User: The target is an archaeal PRC-barrel domain-containing protein: MVLLSDMYGKQIISNEGKRIGTVEDLIIDFEEGKIASMLTVKIDSLIRSDHTAQLLKKNSVSYDRVKNVSETVIVGASEAKR

The starting minibinder is: SDEMNKFVKQGVKEVKKEFPNLKYRFITIKEGFGKPLPEEAIKGSSPKEVEEFAKKLAERIDKLQKEAQ

Modelled complex:
């Protein structure tokens, strides 16, 4: 199985084969007890920006989109509302 | 899907008992023991407490996954 620590550095690829980014960090939802999203940039680069909220939204991928995790992370389009 | 999140959920349950007053909901978990997202930083928990929580959470999840292999 893929360990949580193995996620870092994996390429995120869409079903259509487009490279979306690299997993640089994971955002955990501590109320629900799950991975909320994957960051494609380091959080320190966002904190130092004047546009932190915009960059966070632009540079994260919802974990709900994940279809498969192996050597790469395969994501789909937005699934039906959950 | 949800196999990773089963271990995350278990880890969160176990580690939150050690941090009953943690006020952040969303935290990054890799970057040097976690950081709160900017909007979360105003909720009052100290940055050190968040870092310590994130470190213990990461360690616990790795242990749970290794024990399940």
């Amino acid at each position: 199985m893929v360990l949580l620590s193995d996620m870092y550095g994996k390429q995120i690829i869409s079903n259509e084969g487009k490279r979306i980014g690299t997993v640089e960090d994971l955002i955990i939802d501590f109320e629900e007890g799950k991975i909320a999203s994957m960051l494609t940039v380091k959080i320190d680069s966002l904190i130092r920006s004047d546009h932190t909220a915009q960059l966070l939204k632009k540079n994260s991928v919802s974990y709900d989109r994940v279809k498969n995790v192996s050597e790469t992370v395969i994501v789909g389009a937005s699934e039906a509302k959950r | 899907s949800d196999e990773m999140n089963k271990f995350v959920k278990q880890g969160v349950k176990e580690v939150k008992k050690e941090f009953p007053n943690l006020k952040y909901r969303f935290i990054t978990i890799k970057e040097g023991f976690g950081k709160p997202l900017p909007e979360e930083a105003i909720k009052g928990s100290s940055p050190k407490e968040v870092e310590e929580f994130a470190k213990k959470l990461a360690e616990r999840i790795d242990k749970l996954q290794k024990e399940a292999q």

How does it sit?

Expert: All structures and binding effects here are computed, with nothing measured. The binder's strand pairs with the target's around target Ile28. Its two helices cover the target's N-terminal residues and Phe30, while a loop passes target Asp25 and Ile43.

User: Binder Phe7 touches target Met1, and binder Arg25 forms salt bridges with target Asp29 and Glu31. Tell me whether mutating Phe7 to Ile and Arg25 to Met affects binding.

Expert: It seems to: predicted binding weakens. Ile7 still reaches Met1, but neutral Met25 loses both bridges, a plausible cause, though neither mutation is isolated.

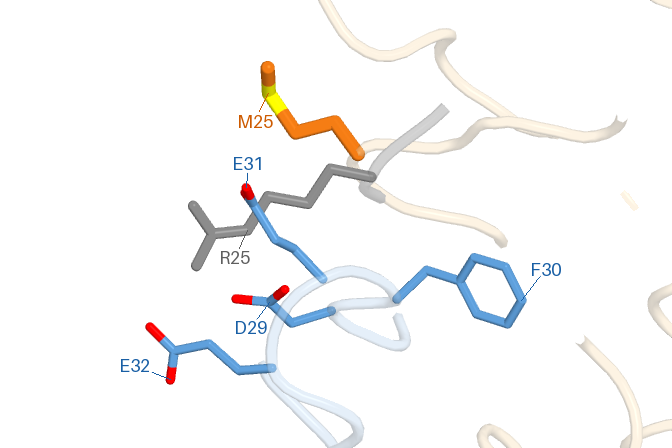
Arg25 to Met near target Asp29 and Glu31, with the old side chain gray, the new orange and target residues blue. Dashes in these pictures mark polar contacts in a single prediction; a bond that most other predictions lack is treated as absent in the text.

User: Ile29 rests on target Leu26 and Ile28, Lys66 on target Leu3. Is Ile29 to Val with Lys66 to Gln favourable?

Expert: No, it is predicted to be unfavourable. Both keep their partners, though the smaller valine may fill its hydrophobic site less well.

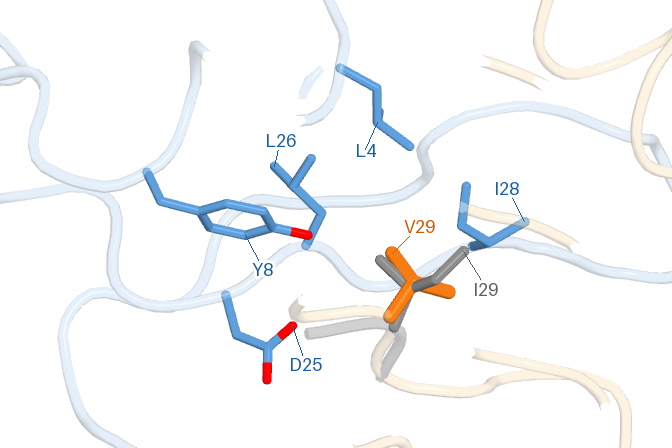
Ile29 to Val near target Leu26 and Ile28.

User: Binder Glu31 pairs with target Lys42 but lies near target Asp25. Does Glu31 to Thr, with the bridging Arg25 to Lys, improve affinity?

Expert: No, predicted affinity is about steady. Lys25 bridges only to target Glu31, and Thr31 has no lasting contact. Relieved repulsion may offset lost attraction.

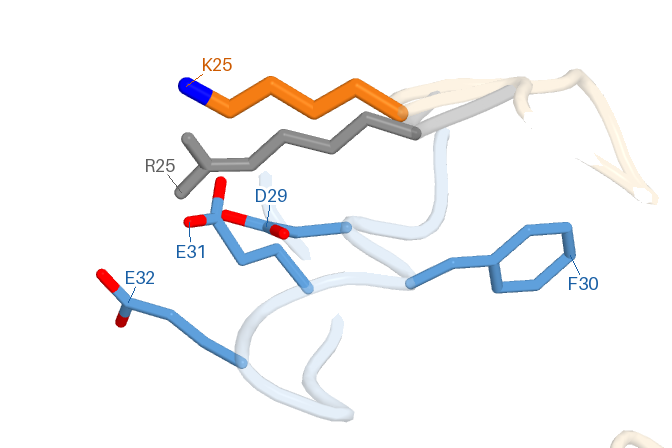
Arg25 to Lys near target Asp29 and Glu31.

User: Val8 nestles against target Ile28, Lys34 and Ile35; Gln65 hydrogen-bonds to the backbone of target Val2 and Leu4. Assume Val8 to Leu and Gln65 to Ala. Does binding drop?

Expert: Yes, it is predicted to drop sharply, and the binder cannot be placed reliably. Crowding or lost hydrogen bonds could be responsible.

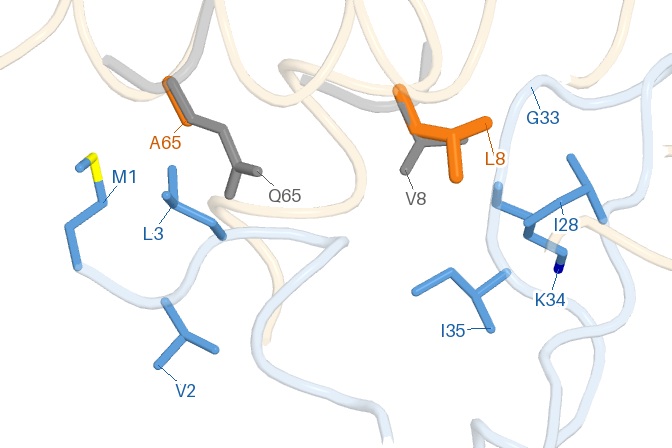
Val8 to Leu and Gln65 to Ala near target Ile35 and Val2.

User: Phe7 meets target Met1, Glu39 grazes target Ala53, and Ile61 covers target Leu4. With Phe7 to Leu, Glu39 to Tyr and Ile61 to Glu, would binding stay the same?

Expert: No, predicted binding falls steeply, leaving the pose uncertain. A charge against hydrophobic Leu4 is one possible cause.

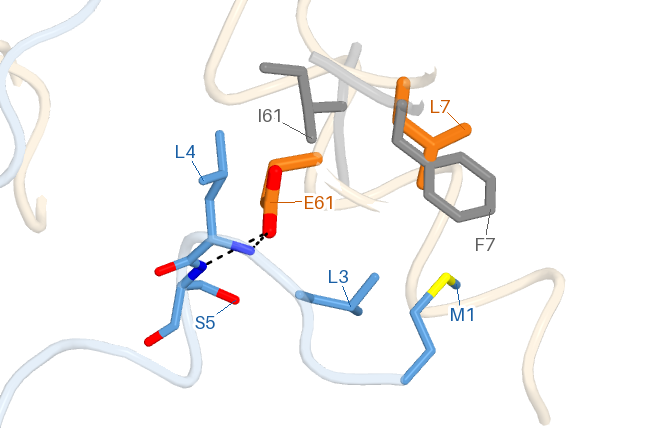
Ile61 to Glu and Phe7 to Leu near target Leu4 and Met1.

User: Lys30 lies against target Tyr8 and Asp25, near target Lys42; Phe33 has no stable partner. Tell me whether Lys30 to Leu with Phe33 to Arg affects binding.

Expert: It seems to: predicted binding improves, making this the best design so far. Leu30 adds contact with target Leu26, while Arg33 stays unengaged. Better packing and less repulsion from Lys42 may explain the pair's gain.

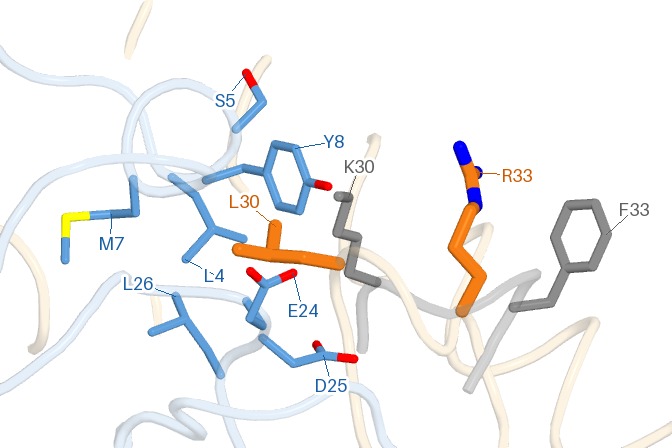
Lys30 to Leu and Phe33 to Arg, with target Tyr8, Asp25 and Leu26.

User: On that design, is changing the packed Val8 to Arg and the bridging Arg25 to Glu favourable?

Expert: No, the prediction is strongly unfavourable, with no dependable pose. Arg8 may crowd its site, and Glu25 probably repels target Asp29 and Glu31.

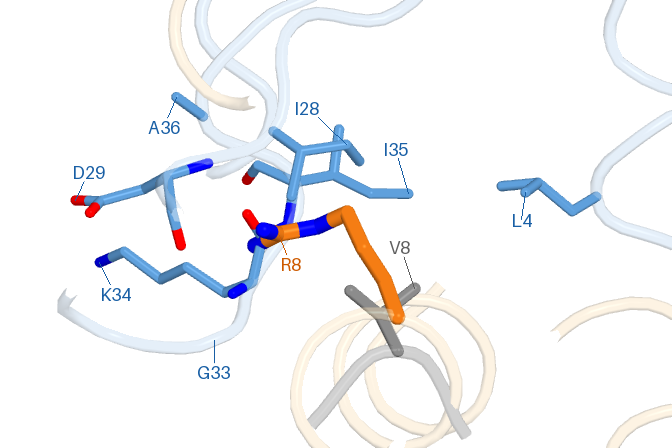
Val8 to Arg, laid onto the earlier pose, near target Ile28 and Ile35.

User: Thr28 touches target Asp25 and Ile43, and Phe53 touches target Phe30. Do Thr28 to Leu, Phe53 to Trp and Val8 to Phe improve affinity?

Expert: No, computed affinity drops greatly. Leu28 adds target Ile27, Trp53 keeps its partner, and Phe8 trades target Lys34 for Leu4. These contacts don't explain the loss; excess bulk might.

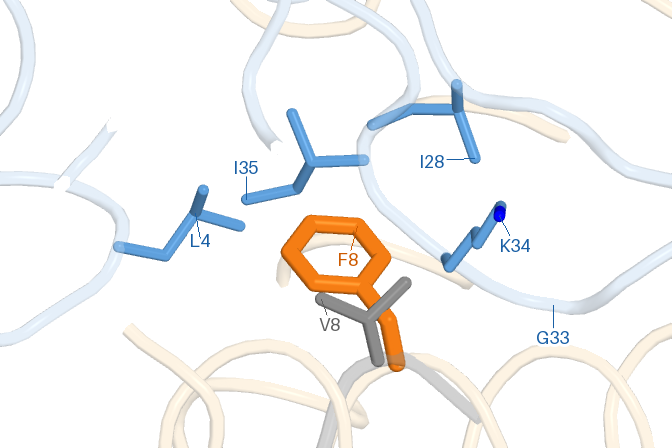
Val8 to Phe near target Leu4, Ile28 and Ile35.

User: Ile29 now contacts target Leu4, Leu26 and Ile28, and Gly32's backbone bonds to target Asp25. Assume Ile29 to Leu and Gly32 to Leu. Does binding drop?

Expert: Yes, it is predicted to drop. Leu29 loses its packing against Leu26, and binder positions 31 and 32 lose backbone bonds to Asp25. The loop may benefit from glycine's flexibility.

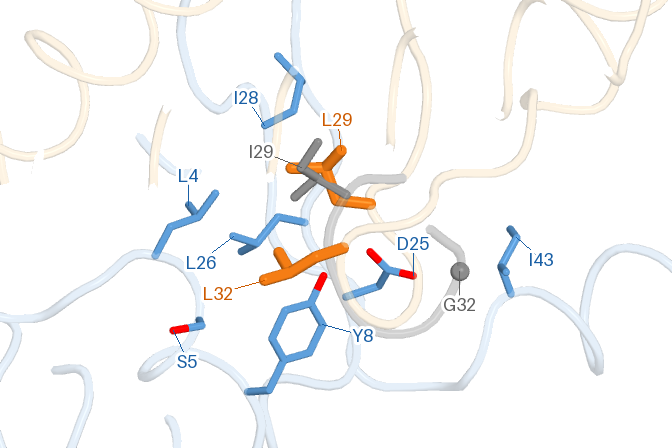
Ile29 to Leu and Gly32 to Leu near target Asp25 and Leu26.

User: Asn5 touches target Lys34 and Tyr63, Val12 target Phe30 and Gly33. If Asn5 to Gln, Val12 to Phe and Ile29 to Leu were the only differences, would binding stay the same?

Expert: No, predicted binding increases, and this becomes the best design so far. Gln5 keeps a bond to target Ile35's backbone and adds packing there, while Phe12 reaches target Ile28, perhaps filling out the interface. Leu29 keeps the isoleucine's partners; having also appeared in a losing variant, it earns no separate credit.

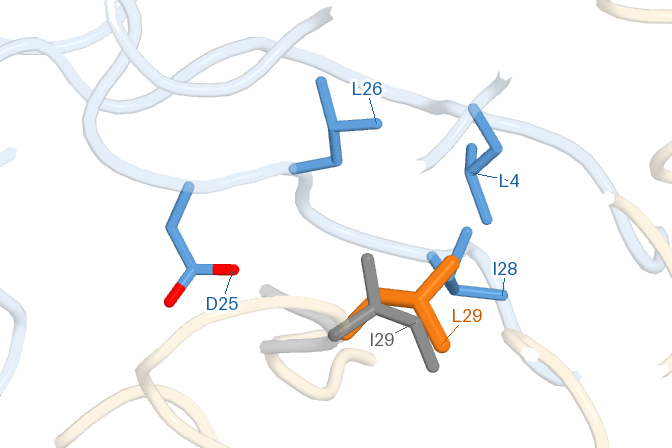
Ile29 to Leu near target Leu4, Leu26 and Ile28.

User: Ala58 skims target Leu4, and Asp62 hydrogen-bonds to target Leu4 and Ser5. Tell me whether Ala58 to Ile with Asp62 to Trp affects binding.

Expert: It doesn't appear to in the prediction. Both new residues only brush the target, suggesting those hydrogen bonds are dispensable or compensated.

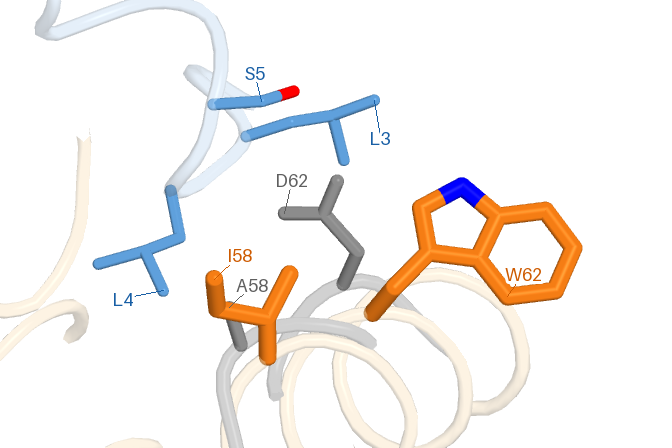
Asp62 to Trp and Ala58 to Ile near target Leu3, Leu4 and Ser5.

User: Phe26 covers target Ile27, Asp29 and Ala36; Thr28 meets target Asp25, Ile27 and Ile43. Is Phe26 to Arg with Thr28 to Trp favourable?

Expert: No, it is modelled as unfavourable. Trp28 keeps those partners, but Arg26 retains only Ile27, and binder Arg25 loses one bridge. The flat ring probably covers this patch better.

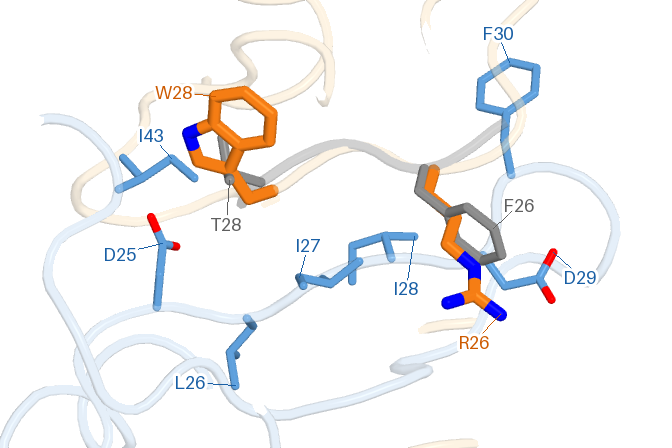
Thr28 to Trp and Phe26 to Arg near target Ile27 and Ile43.

User: Does changing that same Phe26 to Asn, and the backbone-bonded Gly32 to Tyr, improve affinity?

Expert: No, predicted affinity drops. Tyr32 keeps its bond and gains target Ile43 and Asp44, but Asn26 touches only target Ile27, and the same bridge disappears. Losing the ring again looks costly.

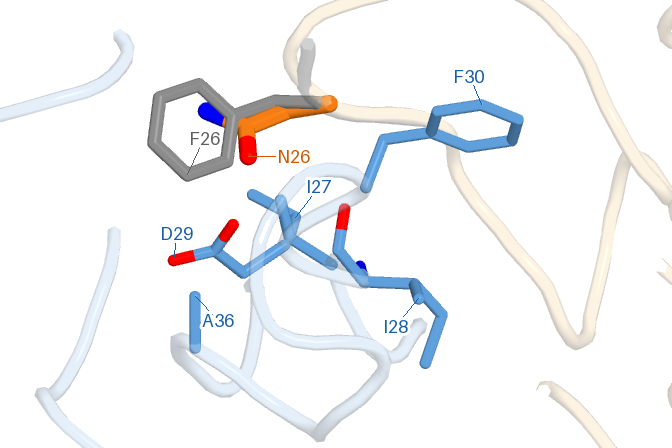
Phe26 to Asn near target Ile27, Asp29 and Ala36.

User: Lys16 leans on target Phe30, while Leu57 now lacks a steady contact. Assume Lys16 to Arg and Leu57 to Phe. Does binding drop?

Expert: No, it is predicted to rise, giving a new best design so far. Arg16 stays on Phe30, and Phe57 reaches target Ile28, possibly filling a hydrophobic gap, though either mutation could contribute.

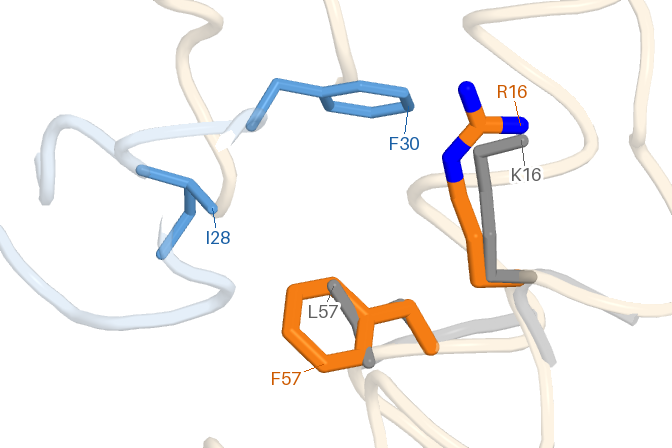
Lys16 to Arg and Leu57 to Phe near target Phe30 and Ile28.

User: Thr28 touches target Asp25 and Ile43, Leu29 target Leu4 and Ile28. With Thr28 to Lys and Leu29 to Phe, would binding stay the same?

Expert: No, modelled binding decreases sharply. Lys28 leaves its partners for target Leu39, and Phe29 adds packing against target Leu26. Several other contacts shift, suggesting the larger pair fits poorly.

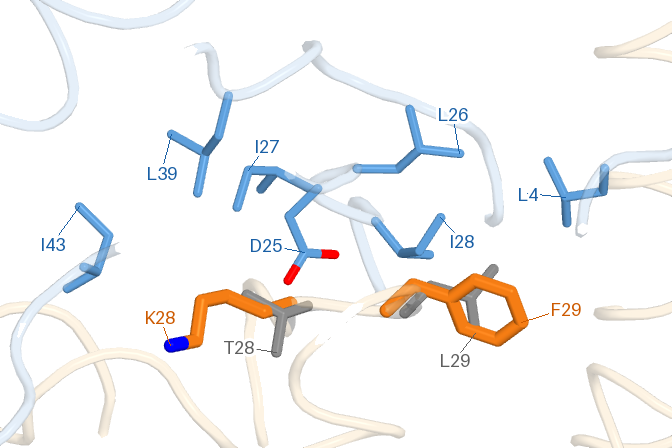
Leu29 to Phe and Thr28 to Lys near target Leu26 and Leu39.

User: Gln5 and Val8 both meet target Ile35, and Gln65 bonds to the target's N-terminal backbone. Tell me whether Gln5 to Phe, Val8 to Phe and Gln65 to Glu affect binding.

Expert: They seem to: predicted binding weakens greatly, with no trustworthy pose. The rings may crowd the site, and glutamate cannot donate glutamine's hydrogen bonds.

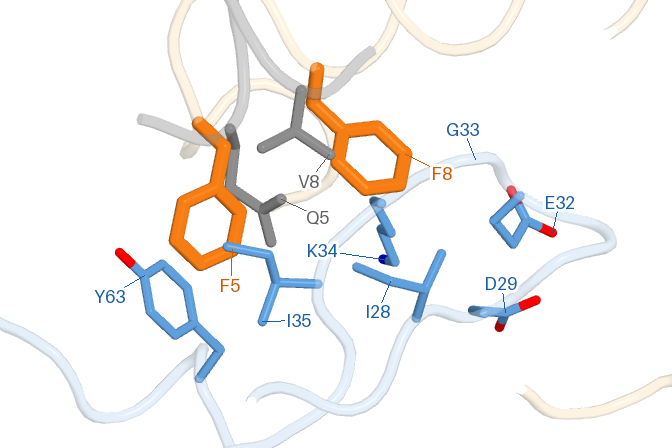
Gln5 to Phe and Val8 to Phe, laid onto the earlier pose, near target Ile35 and Tyr63.

User: Gln5 meets target Ile35, Phe12 target Phe30, and Phe26 target Ile27. Is reverting Gln5 to Asn and Phe12 to Val, plus Phe26 to Tyr, favourable?

Expert: No, it is predicted to be very unfavourable. Asn5 loses its packing against Ile35, while Val12 and Tyr26 keep their partners. The reversions may undo an earlier gain, but the contacts don't explain so large a loss.

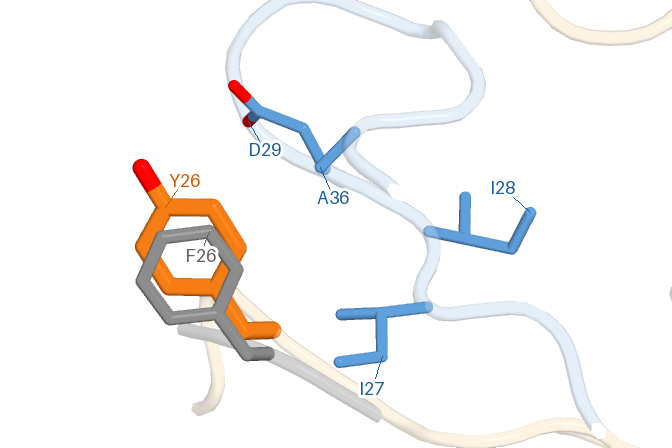
Phe26 to Tyr near target Ile27, Asp29 and Ala36.

User: Which design is best overall?

Expert: The one carrying Asn5 to Gln, Val12 to Phe, Lys16 to Arg, Ile29 to Leu, Lys30 to Leu, Phe33 to Arg and Leu57 to Phe. It has a confidently modelled interface and is predicted to bind far better than the start: SDEMQKFVKQGFKEVRKEFPNLKYRFITLLEGRGKPLPEEAIKGSSPKEVEEFAKKFAERIDKLQKEAQ

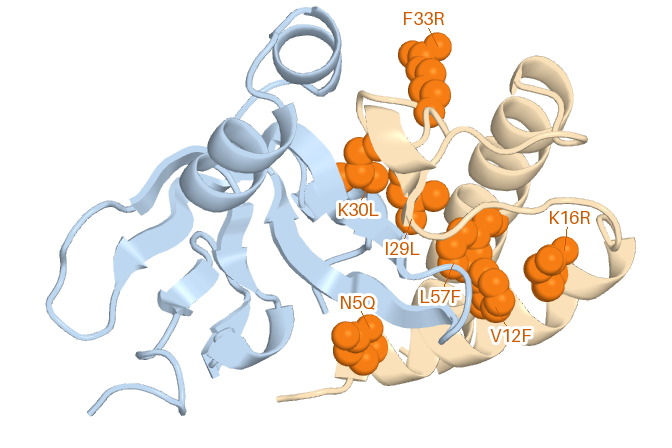
The final complex, target pale blue and binder pale orange, with mutated side chains as orange spheres.

User: What does this target want from a binder?

Expert: The predictions favour backbone pairing through binder positions 25, 27 and 29. Along that stretch, they favour a positive residue at 25 facing target Asp29 and Glu31, phenylalanine at 26, compact threonine at 28, and leucines at 29 and 30, followed by glycine at 32. On the helices, they favour aromatics at 12 and 57 near target Phe30 and Ile28, small Val8, hydrophobic Ile61, and glutamines at 5 and 65 bonding to target backbone.

They argue against bulk at 8 or 28, negative charge at 25 or 61, and replacing Phe26. Every variant combines mutations, so each of these preferences remains an inference.